Biochemist: A phenylalanine on one of the target's helices sits in the middle of this site, with aliphatic side chains beside it and charged ones around the rim. The target is a type 11 methyltransferase from Flavobacterium, and its partner is a 93-residue minibinder.

The target sequence is: MVFVFKTNIDSVSKVKKVTPKLNRLFPNSKWNFDLEDCDNILRFECKDDIIEKVIFLLKVIGFECEAL

The starting binder is: NEIDRLLAEALETAKRVKSERVRSLMEFWGEIIGEVKAEGDSREIKEQLIRAFEFLHNNMSKIAKESRGRDKRLISKIARDNKRMAELTKALL

Folding the sequences together gives this model.
């Protein structure tokens, strides 16, 4: 399944800040950021419903995150 | 310390909740707290812990309003424990 999020993660530096936690906490998921999109899209490919967990993690780190 | 005690208590309380959604979310929350604490005890780390405790307090409070019976009582306790942990962590800033 593919899950899509709007974020305020708008730079490579911010992507690098979240990458270690995304990799550790979602090791069986494929994800990527589309920073060319004005909504700074995060795409997640995962078998499980991870919407609440991704939102939780990003908000803890200090970013905004909304499921689309 | 008291924060560690409350953390353990909230995680044990979560095991008694019937809702699979709540149990799964609490397990993940425990993993996030572990990741954040492993990075140190700087002001930034304390701020991340505060956000985690506040987010879970708010989330569990909303879920408790939708819950009934024993689950409502247990989820409400988890929400209160998180509010207290947030307060205690703020005192350390």
């Amino acid at each position: 399944m593919v899950f899509v999020f709007k974020t305020n993660i708008d730079s490579v530096s911010k992507v690098k800040k979240v990458t270690p936690k995304l990799n550790r906490l979602f090791p069986n998921s494929k994800w990527n950021f589309d920073l060319e999109d004005c909504d700074n899209i995060l795409r997640f490919e995962c078998k499980d419903d991870i919407i609440e967990k991704v939102i939780f993690l990003l908000k803890v780190i200090g970013f905004e995150c909304e499921a689309l | 310390n008291e924060i560690d005690r409350l953390l353990a208590e909230a995680l044990e309380t979560a095991k008694r909740v019937k809702s699979e959604r709540v149990r799964s979310l609490m397990e993940f929350w425990g993993e996030i707290i572990g990741e954040v604490k492993a990075e140190g005890d700087s002001r930034e780390i304390k701020e991340q812990l505060i956000r985690a405790f506040e987010f879970l307090h708010n989330n569990m409070s909303k879920i408790a309003k939708e819950s009934r019976g024993r689950d409502k009582r247990l989820i409400s306790k988890i929400a209160r424990d998180n509010k207290r942990m947030a307060e205690l962590t703020k005192a350390l800033l």

How do they meet?

Structural biologist: Every structure here is predicted, and every outcome is inferred from those structures, with nothing measured. That phenylalanine is the target's Phe56, covered by Leu25, Trp29 and Ile32 from binder helix 2 and Phe55 from helix 3. At the rim, binder Arg21, Glu35 and Glu39 form salt bridges with target Glu52, Arg24 and Lys21, respectively. Each round is compared with the working design, the best so far, and only improvements are kept.

Biochemist: Would Ala52Trp, in helix 3, make the binder a stronger or a weaker candidate?

Structural biologist: Much weaker, the prediction suggests. The alanine rests against target Val60. Tryptophan reaches target Phe56 and Leu57 as well, but binder Ile32 loses its contact with Phe56. The large ring probably crowds an already occupied space.

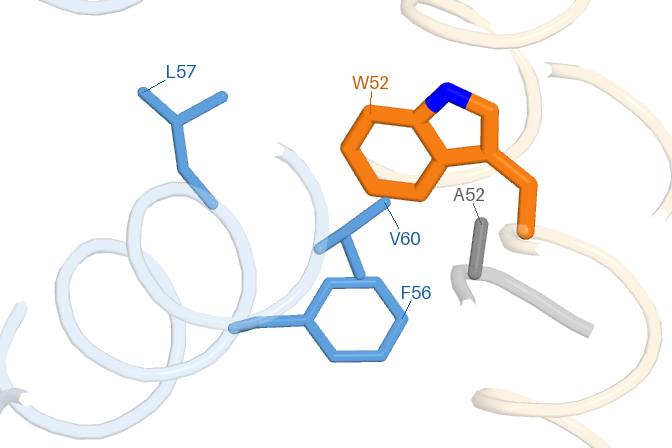
Ala52Trp, with the old side chain in gray, the new one in orange, and target Phe56, Leu57 and Val60 in blue. Only one of the repeated predictions is pictured each time, with dashes for its possible hydrogen bonds; the text follows the consensus of the predictions, so the two can differ.

Biochemist: Can I order Asn59Ala without worrying about losing binding?

Structural biologist: Yes, predicted binding holds steady. This helix 3 asparagine only grazes target Glu52, and alanine has no lasting contact, so there seems little to lose.

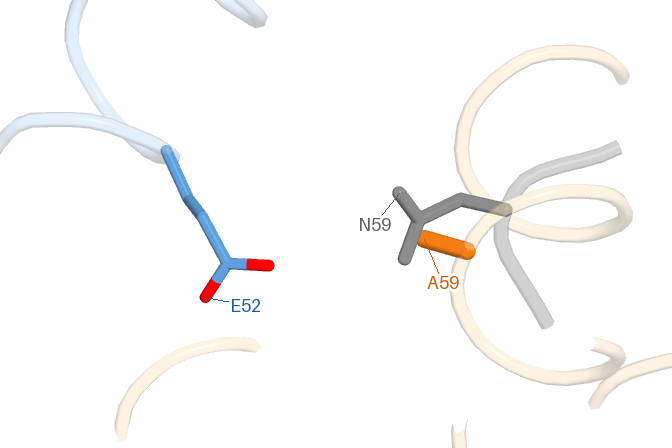
Asn59Ala is shown with target Glu52.

Biochemist: What's the effect of Asn59Ser?

Structural biologist: Neutral, as modelled. Serine is polar but shorter than asparagine, and it also gives up the faint contact with target Glu52. The binder keeps Asn59.

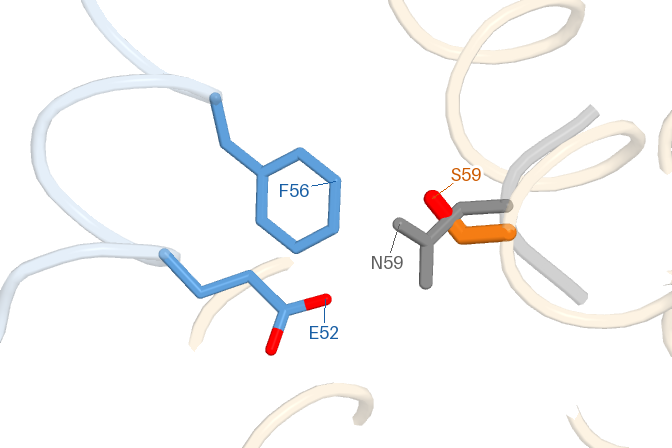
Asn59Ser is shown with target Glu52 and Phe56.

Biochemist: Does Ile32Val, in helix 2, make it bind better?

Structural biologist: Yes, predicted binding rises sharply. Isoleucine lies against target Phe56, Leu57 and Val60. Valine, one carbon smaller, keeps the first two and trades Val60 for target Leu25, while binder Asn59 gains a hydrogen bond to target Glu52. My inference is that less bulk lets the helices settle more comfortably on the hydrophobic patch. Val32 enters the working design.

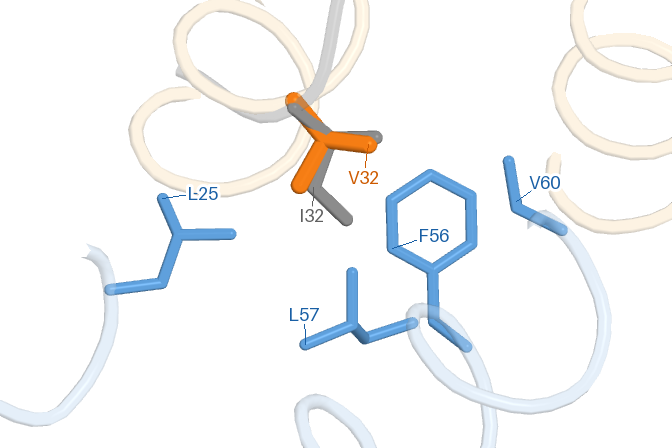
Ile32Val is shown with target Leu25, Phe56, Leu57 and Val60.

Biochemist: Is Gln48Met likely to hurt the interaction?

Structural biologist: No, it is expected to stay about the same. This helix 3 glutamine already leans on target Val60. The greasier methionine adds target Ile61 with no evident benefit, so Gln48 stays.

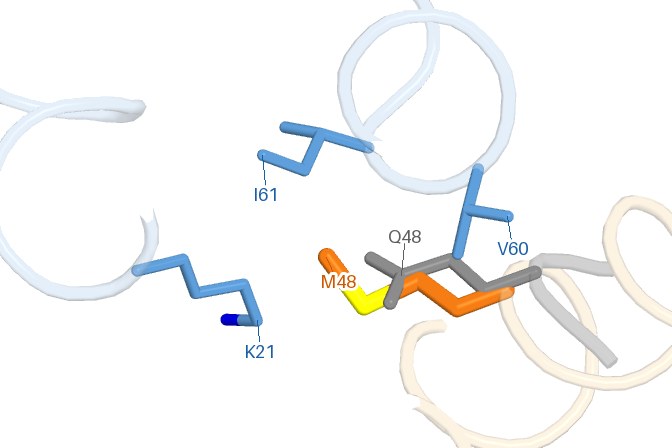
Gln48Met is shown with target Lys21, Val60 and Ile61.

Biochemist: Tell me whether Ser24Glu gains or loses affinity.

Structural biologist: It loses predicted affinity. The serine, in helix 2, hydrogen-bonds to target Lys53, whereas glutamate hardly meets that lysine despite its opposite charge. Binder Gln48 picks up target Ile61, but binder Val32 loses target Leu25. Glutamate may be too long to make the close polar contact.

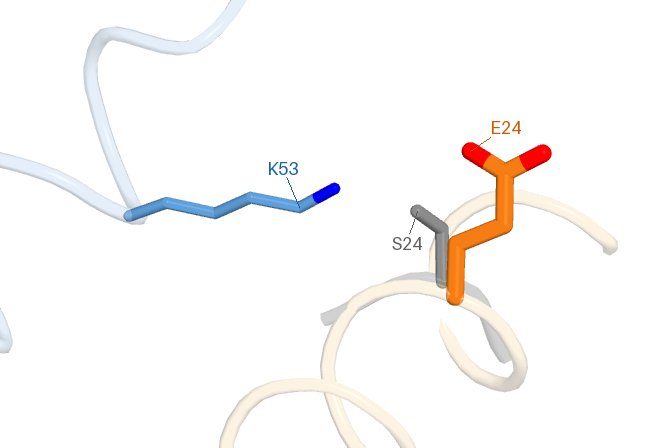
Ser24Glu is shown with target Lys53.

Biochemist: Would Glu31Asp be a stronger or a weaker candidate?

Structural biologist: Neither; the models make it look equivalent. Both acids merely brush target Leu25 from helix 2. Binder Gln48 gains a contact with target Ile61, but the working design stands.

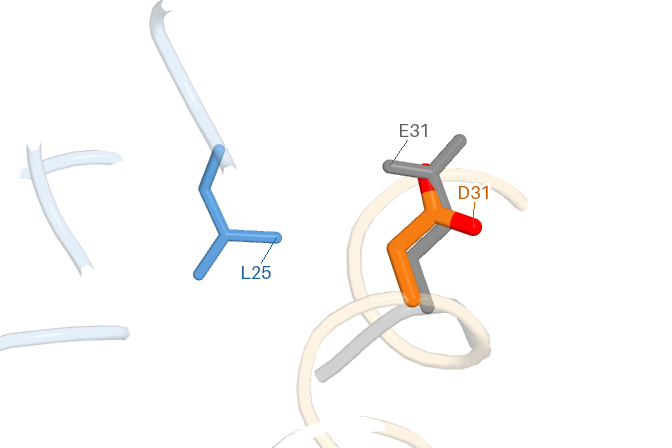
Glu31Asp is shown with target Leu25.

Biochemist: Could I use Arg51Trp without losing binding?

Structural biologist: No, binding is predicted to drop steeply. From helix 3, the arginine hydrogen-bonds to the backbone of target Lys59 and Val60 and lies against Val60. Tryptophan packs against both and against target Phe56, but loses those hydrogen bonds. Binder Val32 also leaves target Leu25, and the salt bridge from binder Glu44 to target Lys17 breaks. Arginine suits the free carbonyls at the end of a helix, and extra hydrophobic contact apparently cannot replace that.

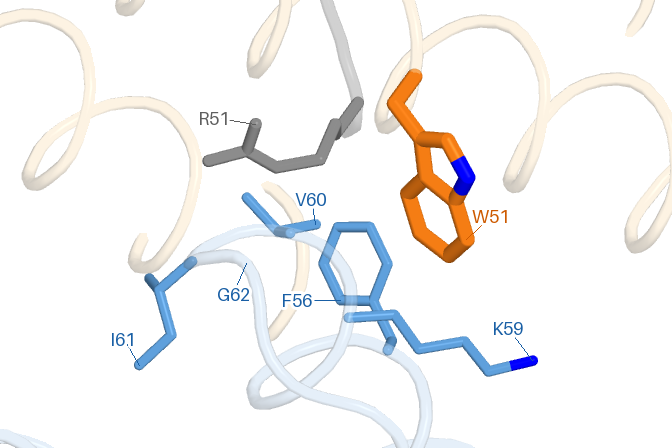
Arg51Trp is shown with target Phe56, Lys59, Val60, Ile61 and Gly62.

Biochemist: What does Glu31Phe do to binding?

Structural biologist: The predicted effect is negative. The ring only skims target Leu25, as the glutamate does, so the contacts don't explain the loss.

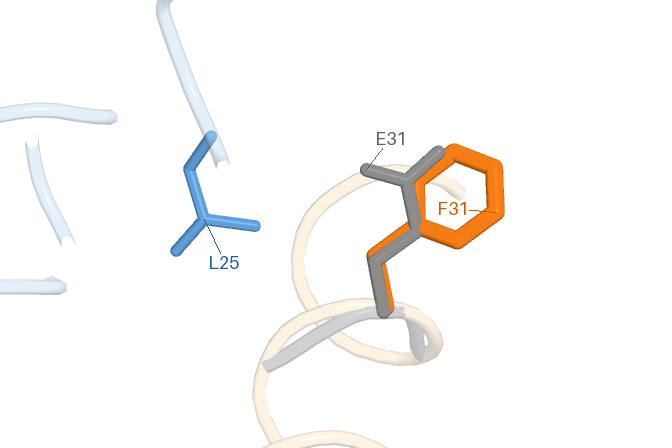
Glu31Phe is shown with target Leu25.

Biochemist: Does Glu31Ile improve binding?

Structural biologist: Yes, computed binding goes up. Like glutamate, isoleucine scarcely reaches target Leu25. Meanwhile binder Val32 loses that leucine and binder Ala52 loses target Val60, so the contacts offer no explanation. With aspartate neutral and phenylalanine worse, a compact aliphatic shape may matter more than simply removing the charge. Ile31 joins Val32 in the working design.

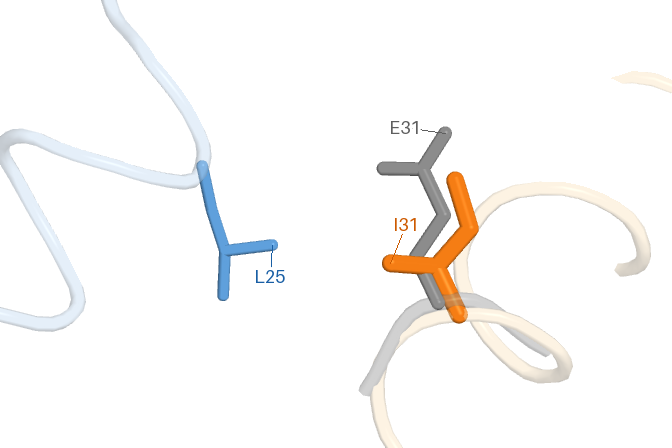
Glu31Ile is shown with target Leu25.

Biochemist: Would Ala52Gly harm the interaction?

Structural biologist: No, the modelled interaction is about as good. The alanine now sits against target Phe56. Glycine has only a light touch on target Phe56 and Val60, while binder Ile33 gains contact with Phe56, perhaps compensating. This position seems to tolerate shrinking far better than tryptophan's bulk. Ala52 stays.

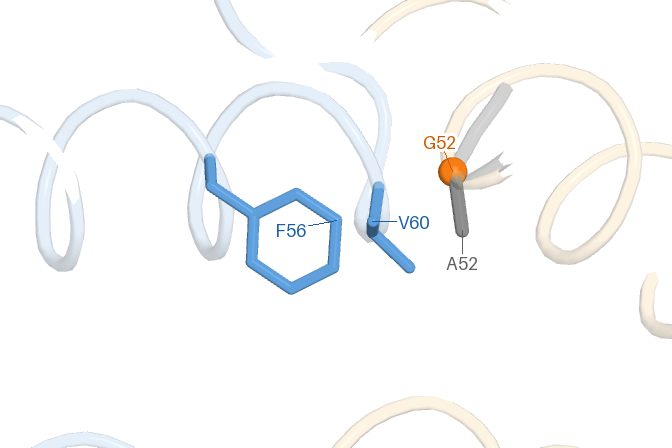
Ala52Gly is shown with target Phe56 and Val60.

Biochemist: Does Glu44Ala gain or lose affinity?

Structural biologist: Neither; predicted affinity is essentially unchanged. Alanine removes this helix 3 glutamate's salt bridge to target Lys17 and makes no stable contact itself. Salt bridges open to water often contribute little, which may be the case here.

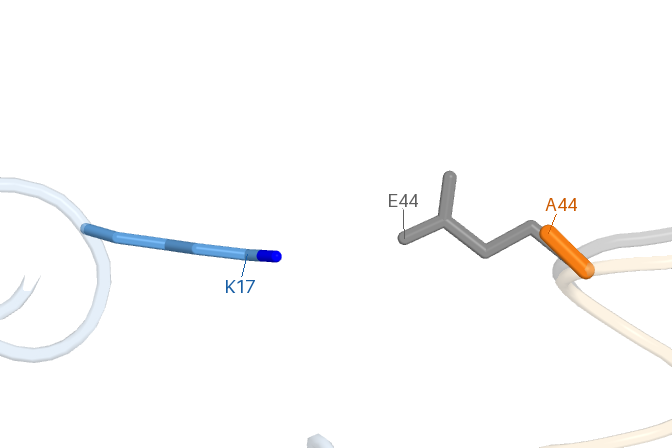
Glu44Ala is shown with target Lys17.

Biochemist: Is Trp29Ala a stronger or a weaker candidate?

Structural biologist: Stronger, going by the prediction. Even alanine reaches target Phe56 from this spot on helix 2, as tryptophan does. Binder Leu25 now meets target Lys53, and binder Phe28 gains target Leu57. Removing the large ring plausibly lets its neighbours move closer. Ala29 is carried forward with Ile31 and Val32.

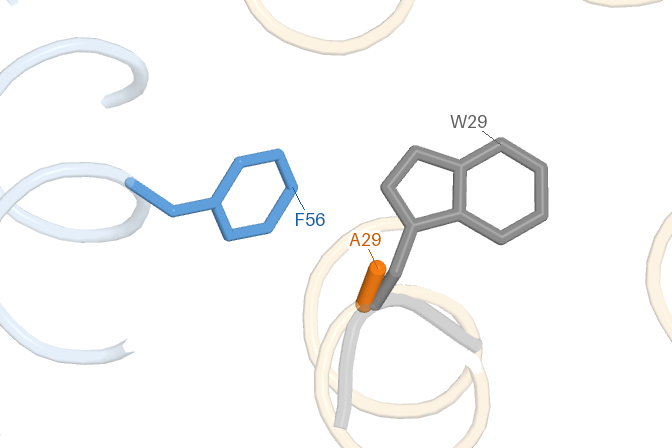
Trp29Ala is shown with target Phe56.

Biochemist: Can I order Phe28Tyr and expect to keep binding?

Structural biologist: No, predicted binding falls. This helix 2 phenylalanine nestles among target Leu25, Phe26, Lys53, Phe56 and Leu57. Tyrosine loses Leu57, and binder Leu25 slips off target Lys53. A hydroxyl is costly to bury without a partner, and it may shift the ring in this largely nonpolar pocket.

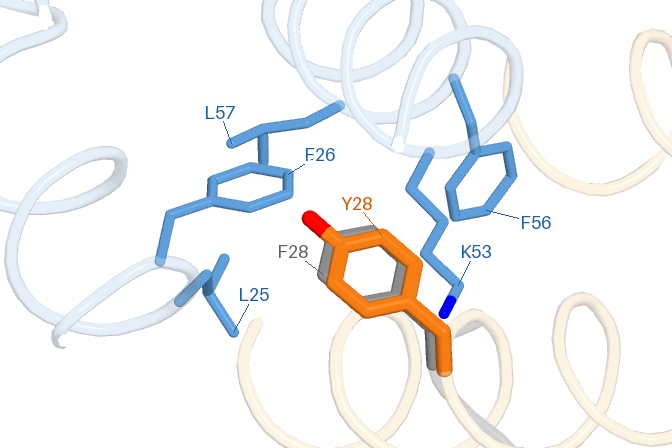
Phe28Tyr is shown with target Leu25, Phe26, Lys53, Phe56 and Leu57.

Biochemist: What's the effect of Ser24Asp, briefly?

Structural biologist: Neutral, by prediction. Aspartate replaces serine's hydrogen bond to target Lys53 with a salt bridge. Binder Arg51 gains target Gly62, while binder Leu25 and Phe28 lose target Lys53 and Leu57, respectively. Since the shorter acid is tolerated, glutamate's trouble here is more likely length than charge. Ser24 remains.

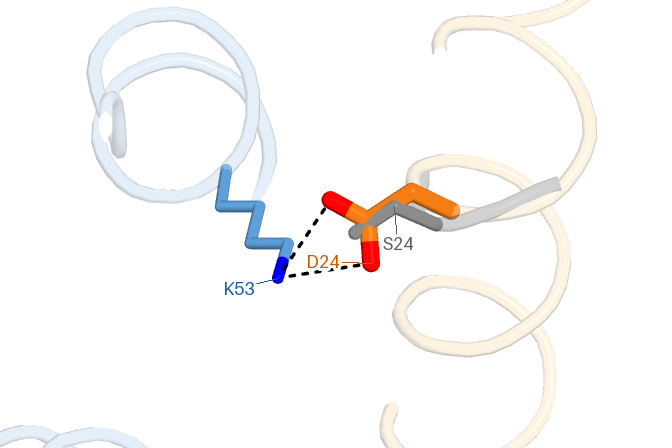
Ser24Asp is shown with target Lys53.

Biochemist: Does Gln48Lys make it bind better?

Structural biologist: No, computed binding stays about level. Lysine rests on target Val60 just as glutamine does. Together with methionine, that suggests the side chain's carbon stem supplies the contact and its tip matters little.

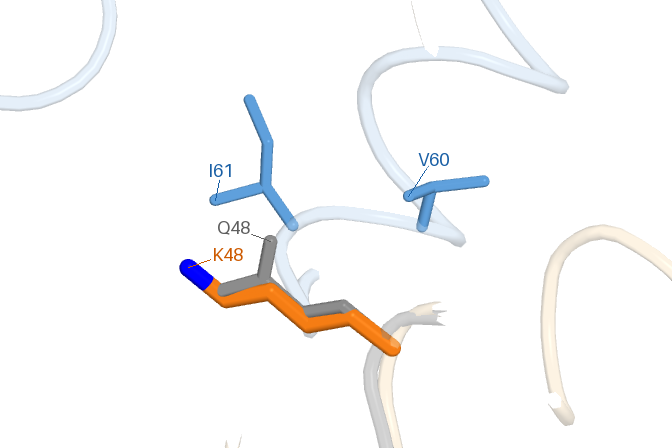
Gln48Lys is shown with target Val60 and Ile61.

Biochemist: Is Glu35Ile likely to hurt?

Structural biologist: No, the interaction is expected to hold. This helix 2 position swaps a salt bridge with target Arg24 for packing against target Arg24 and Leu25. Binder Val32 regains target Leu25 and binder Glu44 pairs with target Lys17, while binder Leu25 loses target Lys53. The gains and losses may cancel.

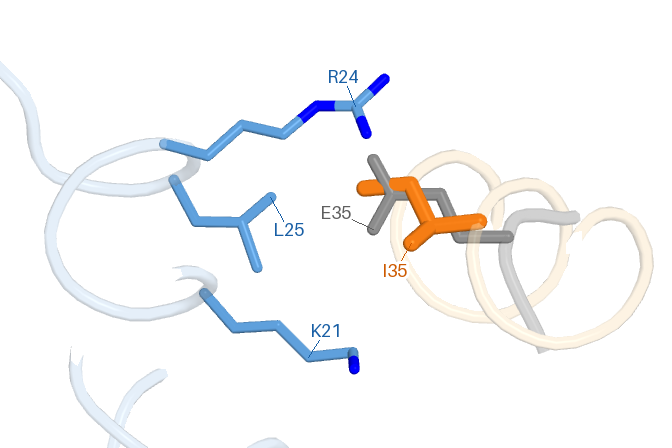
Glu35Ile is shown with target Lys21, Arg24 and Leu25.

Biochemist: Tell me whether Glu35Gln gains or loses affinity.

Structural biologist: Neither, as far as the predictions show. Uncharged glutamine gives up the salt bridge and only grazes target Arg24 and Leu25. Binder Val32 picks up target Leu25, and binder Arg51 picks up target Gly62. The bridge looks dispensable, but removing it brings no advantage, so Glu35 stays.

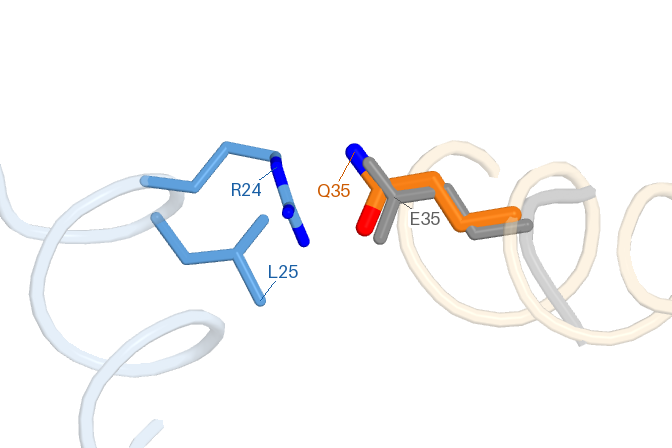
Glu35Gln is shown with target Arg24 and Leu25.

Biochemist: Which design comes out best overall?

Structural biologist: The one combining Trp29Ala, Glu31Ile and Ile32Val. It ranks far above the start in predicted binding, and its interface is modelled with confidence.

Its sequence is: NEIDRLLAEALETAKRVKSERVRSLMEFAGIVIGEVKAEGDSREIKEQLIRAFEFLHNNMSKIAKESRGRDKRLISKIARDNKRMAELTKALL

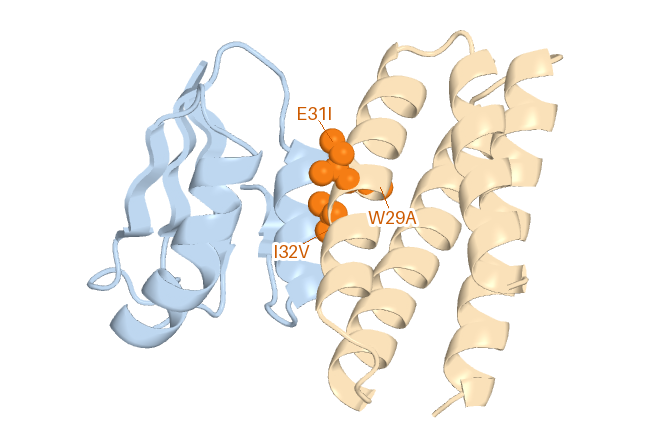
The whole final complex, with the target in pale blue, the binder in pale orange, and binder Ala29, Ile31 and Val32 as orange spheres.

Biochemist: So what does this target want from a binder?

Structural biologist: The predictions favor a close, uncrowded hydrophobic fit around target Phe56. On the binder, that means small side chains at Ala29, Val32 and Ala52, flanked by Phe28, Phe55 and Leu56. They also favor isoleucine at binder position 31, though the reason is unclear.

Among the binder's polar residues, they favor Arg51 for its hydrogen bonds to the target backbone, and a short partner for target Lys53 at position 24, either serine or aspartate. Binder positions 35, 44 and 48 tolerate the substitutions tried. So does 59, although only tested before its hydrogen bond appears, and the salt bridges from binder Arg21 and Glu39 persist untested.

The choices to avoid in the binder, on these predictions, are tryptophan at 29 and especially at 51 or 52, tyrosine at 28, phenylalanine at 31 and glutamate at 24.